# Designing a minibinder for the Mason-Pfizer monkey virus RNase H domain

The starting design is a helical minibinder of 81 residues: QPRRPLTPEVVLEMMVPEDEDAREQIEDMRRVARRSERASGEEKRALLEEILEMTEDLMSESPDLREQLEFLLETTRDEMQ

Its target is the RNase H type-1 domain of the Mason-Pfizer monkey virus Gag-Pro-Pol polyprotein: LNNALLVFTDGSSTGMAAYTLTDTTIKFQTNLNSAQLVELQALIAVLSAFPNQPLNIYTDSAYLAHSIPLLETVAQIKHISETAKLFLQCQQLIYNRSIPFYIGHVRAHSGLPGPIAQGNQRADLATKIVAS

Predicted complex (target, then binder):
Amino acid sequence: LNNALLVFTDGSSTGMAAYTLTDTTIKFQTNLNSAQLVELQALIAVLSAFPNQPLNIYTDSAYLAHSIPLLETVAQIKHISETAKLFLQCQQLIYNRSIPFYIGHVRAHSGLPGPIAQGNQRADLATKIVAS
Amino acid sequence: QPRRPLTPEVVLEMMVPEDEDAREQIEDMRRVARRSERASGEEKRALLEEILEMTEDLMSESPDLREQLEFLLETTRDEMQ
Repeated sequence: LNNALLVFTDGSSTGMAAYTLTDTTIKFQTNLNSAQLVELQALIAVLSAFPNQPLNIYTDSAYLAHSIPLLETVAQIKHISETAKLFLQCQQLIYNRSIPFYIGHVRAHSGLPGPIAQGNQRADLATKIVAS
Repeated sequence: QPRRPLTPEVVLEMMVPEDEDAREQIEDMRRVARRSERASGEEKRALLEEILEMTEDLMSESPDLREQLEFLLETTRDEMQ
């Protein structure tokens, strides 16, 4: 999207979710054990934080890049598992959004120059910081 | 326009496991789920029960998929009702 806020998401198997704008990273702990679901929680946070801005969202999660377009075609989820609750939150945020967003897949550690590759690296590092 | 109903096949389609063995098992389960959509009565119930068994087997082998597979269990049980 032209004139959209550039956002990178990531999540770790330890439960840490993150998203990165230009030079600012927001991170938070979840109770989730799956990196794929932690990345979904990070996406929920982005959609919640920027409901009225066009978004270009990039993730290294094939799961998100694949499942979110499918989710847009599916009837409202009414199930109660943790995965179902996360997808329902996404459905509600997307349905109530009047401003477009884009979600794209980037490969982690691609080595490509430019802001997309560097932004993904910052989000990825934020989720994997090792305490010393 | 009506959205696609949430079925076991749709839930399986959303899954992108990284492990190759898990991907193969998911594809097998998708084939069973597609057959169940064309079936009725006792045949449909038997196919959905097969999906439940395959789901539980995969949960034991792939703990990282447990939460996504719990979603599959919910949708499969709902379909059986």

All structures and binding outcomes here are computed predictions, and none comes from an experiment.

The binder's opening loop runs along target residues Thr73 to Ile77, held partly by hydrogen bonds between the backbones. Its first helix and the following loop lie against the target helix that carries Tyr63, His66 and Leu70. Its fourth helix reaches from target Gln36 and Leu37 across Thr83 and Phe87 to the target loop around His79.

1. Binder Glu13, in the first helix, rests against target Leu70 and hydrogen-bonds through its backbone to target His66. What does mutating Glu13 to Leu do? Computed binding goes down. Leucine keeps the backbone bond but loses the contact with target Leu70, and binder Met14 parts from target Leu71. A greasier side chain apparently offers little if it does not settle against the target.

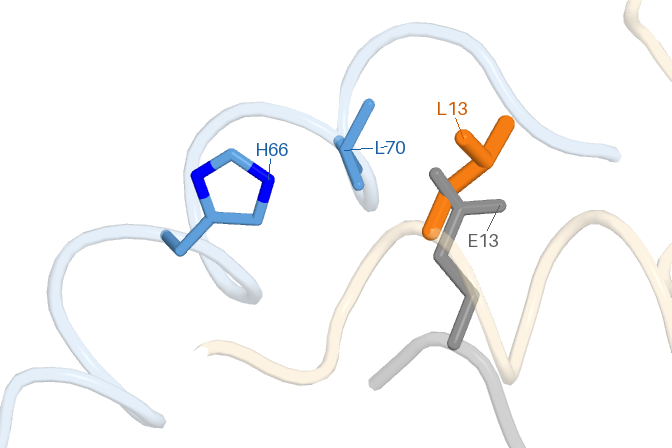
Binder Glu13 to Leu, with the old side chain in gray, the new one in orange, and target His66 and Leu70 in blue. Dashes in these pictures mark polar contacts in a single prediction; the discussion ignores those that don't recur across predictions.

2. What follows from combining Arg3 to Lys, Arg4 to Met, Val10 to Trp and Gln68 to Phe in the binder? The arginines line target Thr73 to Ala75, Val10 grazes target Val74, and Gln68, in the fourth helix, hydrogen-bonds to target Gln36 and Thr83. The result is lower computed binding. Trp10 spreads over target Leu70, Leu71, Val74 and Phe87, while Phe68 reaches target Phe87 but forfeits the glutamine's hydrogen bonds. That loss may outweigh the added packing, though no mutation is tested alone.

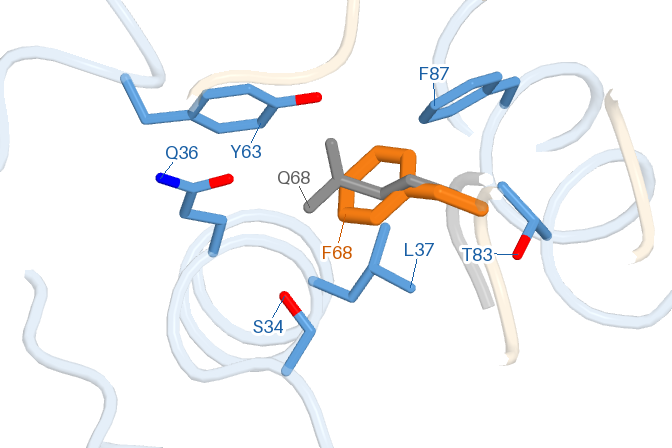
Binder Gln68 to Phe among target Gln36, Leu37, Tyr63, Thr83 and Phe87.

3. Binder Glu67, in the fourth helix, touches target Leu37, and its backbone bonds to target Thr83. How does Glu67 to Tyr fare? It lowers computed binding, so the start remains the best design so far. Tyrosine hydrogen-bonds to target Ser34 but drops the Thr83 bond, and binder Met14 loses target Leu71 and Phe87. Fitting the ring may disturb packing across the interface.

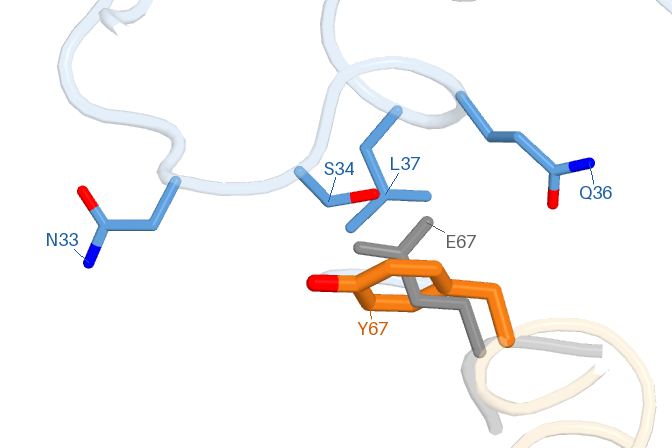
Binder Glu67 to Tyr near target Ser34 and Leu37, with the old binder laid onto the new pose.

4. Binder Thr75, further along that helix, leans on target His79. Does Thr75 to Val make a difference? Computed binding goes up, and the mutation is carried forward. Valine touches the same histidine, so the contacts alone do not explain the gain. Swapping a hydroxyl for a methyl preserves the branched shape and plausibly gives the ring a better nonpolar surface.

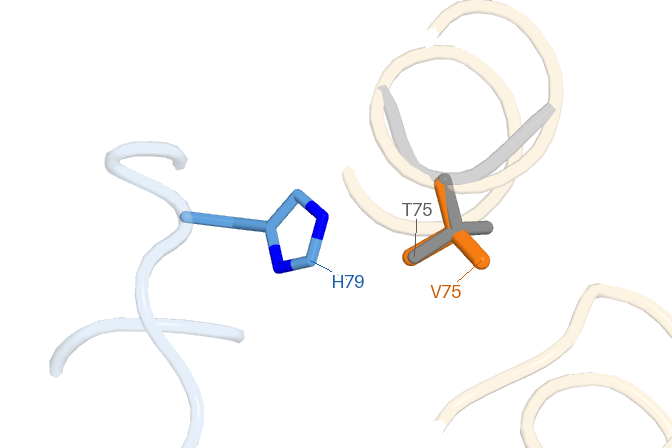
Binder Thr75 to Val beside target His79.

5. What if the binder takes Met14 to Glu, Val16 to Trp, Asp64 to Leu and Glu74 to Met? Met14 nestles among target Ser67, Leu70, Leu71 and Phe87, and Val16 meets target Ala62, Tyr63 and His66. Asp64 skims target Ser34, while Glu74 hydrogen-bonds to target Ile80 and Ser81. Computed binding falls steeply. The binder shifts: Glu14 keeps only target Leu70, Trp16 and Leu64 find no lasting partner, and Met74 lies on target Thr83 and Phe87. Placing a charge on a nonpolar patch and removing the loop's hydrogen bonds are both likely costs.

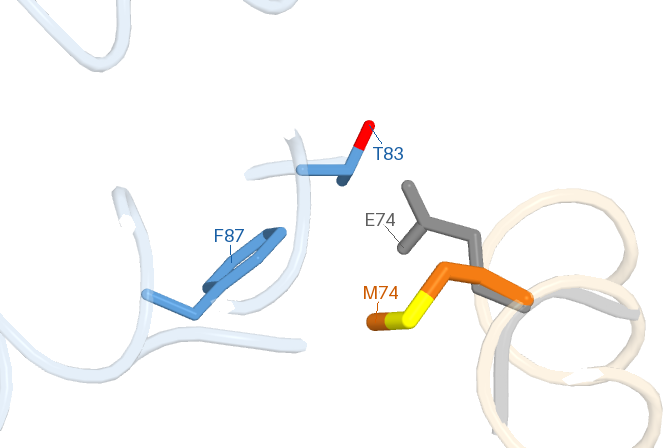
Binder Glu74 to Met near target Thr83 and Phe87, with the old binder laid onto the new pose.

6. How do the binder mutations Val10 to Ile, Val16 to Ala, Val75 to Thr and Asp78 to Glu work together? Val10 brushes target Val74, Val16 sits on target Ala62, Tyr63 and His66, Val75 meets target His79, and Asp78 only just reaches target Lys78 and His79. There is a large drop in computed binding. Ile10 settles on target Val74, Ala16 loses target His66, and Thr75 and Glu78 both hydrogen-bond to target His79. Undoing the helpful valine probably contributes, and the new hydrogen bonds do not rescue the combination.

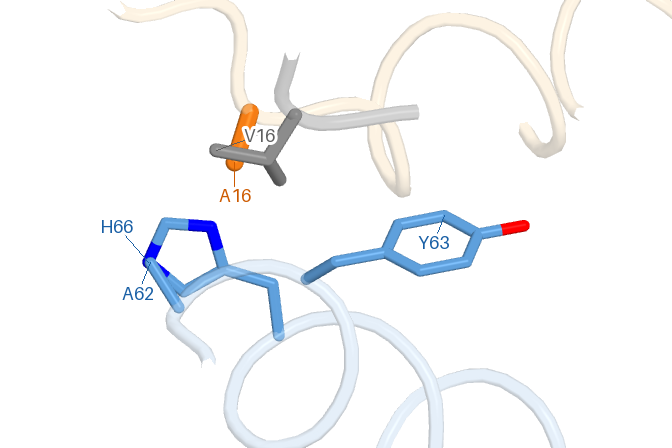
Binder Val16 to Ala beside target Ala62, Tyr63 and His66.

7. Suppose binder Val16 to Ala is paired with Asp78 to Tyr. With the loop valine's contacts to target Ala62, Tyr63 and His66 at stake, along with the aspartate's faint ones to target Lys78 and His79, what happens? Computed binding rises, and both mutations join Val75 in the best design so far. Ala16 touches target Ala62 and His66, and Tyr78 lies against target His79. Packing between those rings is a plausible source of the gain, although the alanine's share cannot be separated.

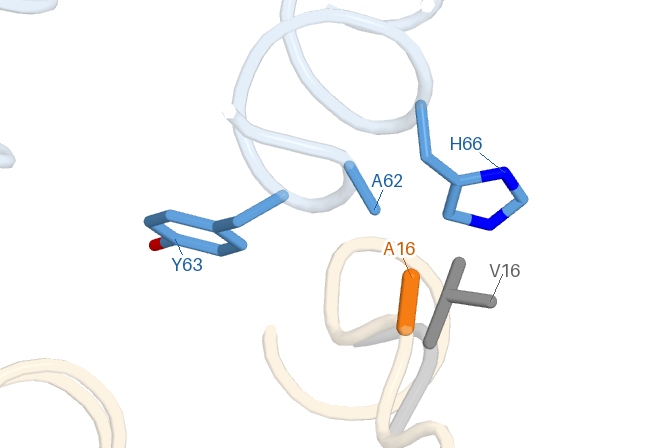
Binder Val16 to Ala near target Ala62, Tyr63 and His66, with the old binder laid onto the new pose.

8. Binder Gln68 now bonds to target Gln36 and touches target Tyr63, while binder Tyr78 rests on target His79. What comes of Gln68 to Phe with Tyr78 to Glu? Computed binding goes down sharply. Phe68 contacts target Gln36, Leu37, Tyr63, Thr83 and Phe87 without the hydrogen bond, and Glu78 trades packing on target His79 for a hydrogen bond. Each new residue also appears in an earlier losing design, which casts suspicion on both without isolating either.

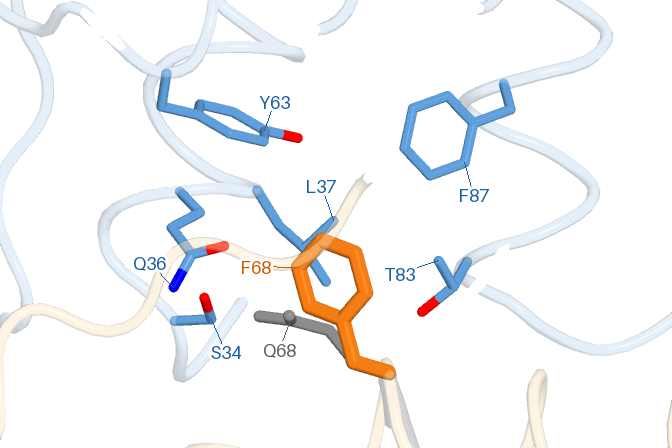
Binder Gln68 to Phe among target Gln36, Leu37, Tyr63, Thr83 and Phe87, with the old binder laid onto the new pose.

9. In the opening loop, binder Leu6 touches target Val74, Ile77 and His79. What is the effect of Leu6 to Phe? Computed binding stays about level, and the mutation is not kept. The ring holds target Val74 and Ile77, while contacts elsewhere come and go. The site seems to tolerate a somewhat larger nonpolar group without rewarding it.

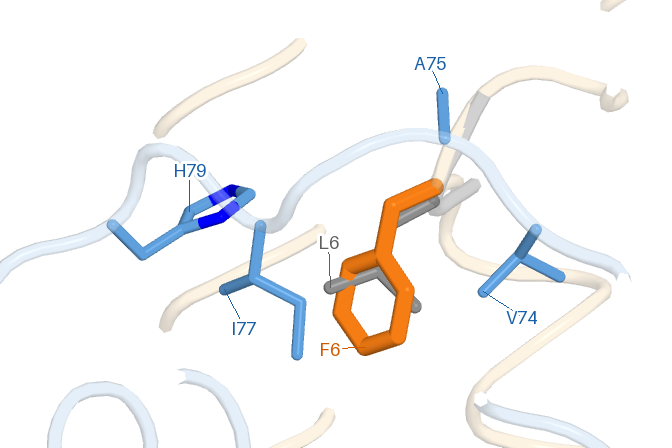
Binder Leu6 to Phe beside target Val74, Ala75, Ile77 and His79.

10. What about binder Leu6 to Trp, at that same patch of target Val74, Ile77 and His79? Here computed binding declines. Tryptophan keeps those partners, adds target Leu71 and hydrogen-bonds to the backbone of target Ala75, but binder Met14 loses target Phe87. The bulky ring may win its contacts at the expense of neighboring packing.

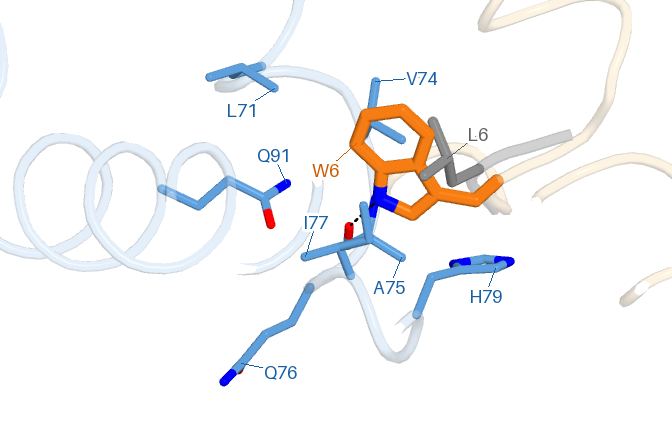
Binder Leu6 to Trp among target Leu71, Val74, Ala75, Ile77 and His79.

11. How does the binder respond to Leu6 to Pro with Gln68 to Ser? The leucine covers target Val74, Ile77 and His79, and the glutamine engages target Gln36 and Tyr63. Computed binding plunges. The binder cannot be placed reliably, so its new contacts are unknown. Proline may constrain the opening loop awkwardly, and serine may be too short to reach target Gln36.

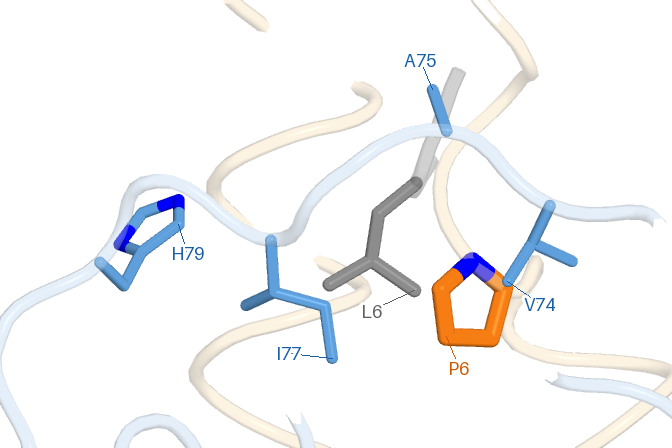
Binder Leu6 to Pro with target Val74, Ala75, Ile77 and His79.

12. What happens when binder Leu6 to Phe comes with Arg31 to Glu in the second helix, and Leu72 to Ala and Thr76 to Val in the fourth? Only Leu6 has steady target partners, namely Val74, Ile77 and His79. Computed binding goes up, and all four mutations are kept. Phe6 retains those partners, the other three still make no lasting contact, and binder Arg4 and Val10 close onto target Val74. Since Phe6 alone is neutral, the gain probably needs at least one of the others, perhaps acting through helix packing or charge.

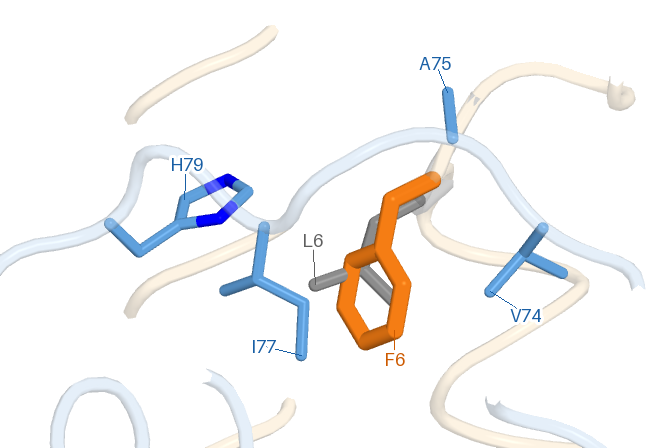
Binder Leu6 to Phe against target Val74, Ala75, Ile77 and His79.

13. Binder Phe71 sits on target Thr83, Ala84 and Phe87, and binder Glu74 bonds to the backbone of target Ile80 and Ser81 and to that serine's side chain. Binder Gln1 and Met29 have no steady target contact. Where do Gln1 to Asn, Met29 to Ile, Phe71 to Leu and Glu74 to Asp lead? Computed binding ends up far lower. Leu71 keeps the same neighbors, while Asp74 retains only the bond to the serine side chain. Aspartate seems too short to reach the target backbone, and leucine may fill its site less well.

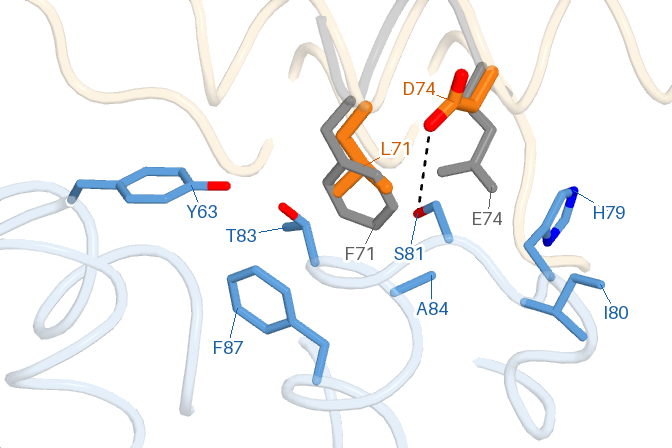
Binder Phe71 to Leu and Glu74 to Asp with target Ile80, Ser81, Thr83, Ala84 and Phe87.

14. What does binder Phe71 to Asn do alone, replacing the ring that meets target Thr83, Ala84 and Phe87? It sends computed binding far down. Asparagine touches only target Thr83, and binder Gln68 loses its bond to target Gln36. This isolates the position's importance: a small polar side chain probably cannot cover the largely nonpolar patch.

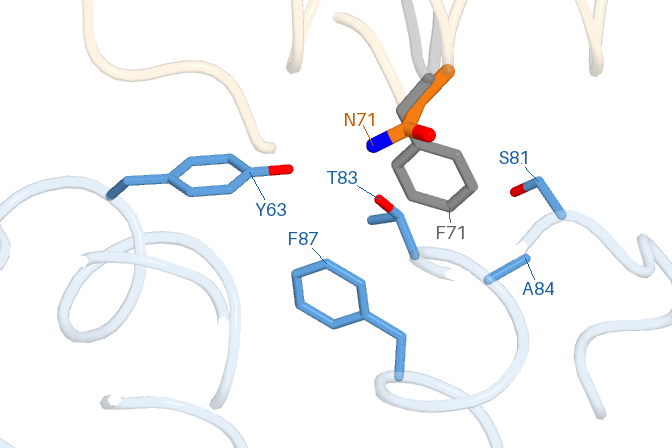
Binder Phe71 to Asn beside target Thr83, Ala84 and Phe87.

15. How does the binder fare with Arg4 to Phe, Glu13 to Trp, Glu74 to Phe and Val75 to Glu? On the target, Arg4 contacts Val74 and Ala75, Glu13 meets His66 and Leu70, Glu74 bonds to Ile80 and Ser81, and Val75 touches His79. Computed binding drops heavily, and the predicted arrangement is too uncertain to give contacts. Likely costs are that Phe74 cannot make the glutamate's hydrogen bonds and that Glu75 puts a charge where valine helps.

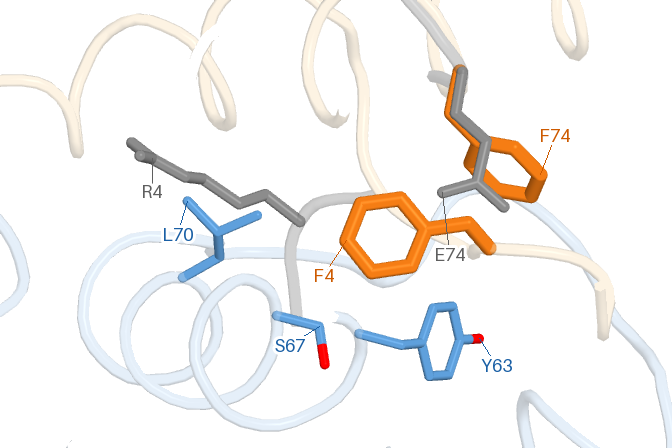
Binder Arg4 to Phe and Glu74 to Phe with target Tyr63, Ser67 and Leu70, with the old binder laid onto the new pose.

The best design overall is design 12: QPRRPFTPEVVLEMMAPEDEDAREQIEDMREVARRSERASGEEKRALLEEILEMTEDLMSESPDLREQLEFALEVVRYEMQ

It carries Leu6 to Phe, Val16 to Ala, Arg31 to Glu, Leu72 to Ala, Thr75 to Val, Thr76 to Val and Asp78 to Tyr. Its computed binding is far above that of the start, and its interface is predicted with confidence.

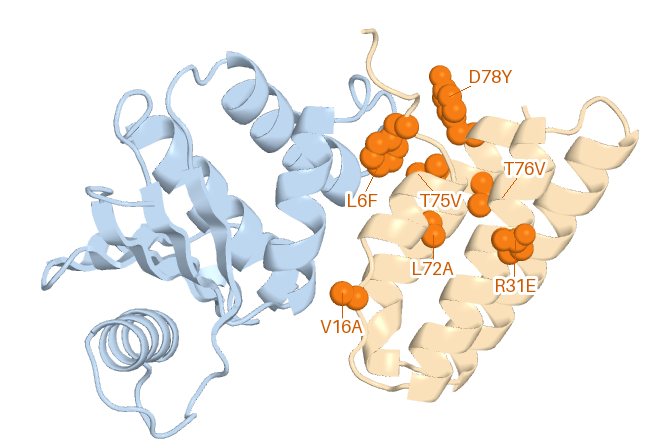
The final complex, with the target in pale blue, the binder in pale orange, and side chains that differ from the start as orange spheres.

The predictions favor a binder whose fourth helix combines nonpolar packing with well-placed hydrogen bonds. The clearest evidence supports a large nonpolar side chain, Phe71, over target Thr83, Ala84 and Phe87, and Val75 against target His79. Combined mutations also point to an aromatic Tyr78 at that histidine, a Glu74 long enough to reach the backbone of target Ile80 and Ser81, and a polar Gln68 bonded to target Gln36.

Elsewhere on the binder, the predictions favor leucine or phenylalanine at position 6, Glu13 beside target Leu70, and probably a nonpolar Met14 by target Leu70 and Phe87, with alanine acceptable at position 16. They disfavor binder Trp6, Leu13, Tyr67 and especially Asn71, and less certainly Phe68, Glu78 and replacements for Glu74. Added bulk or extra hydrogen bonds do not reliably raise computed binding when existing contacts are given up in exchange.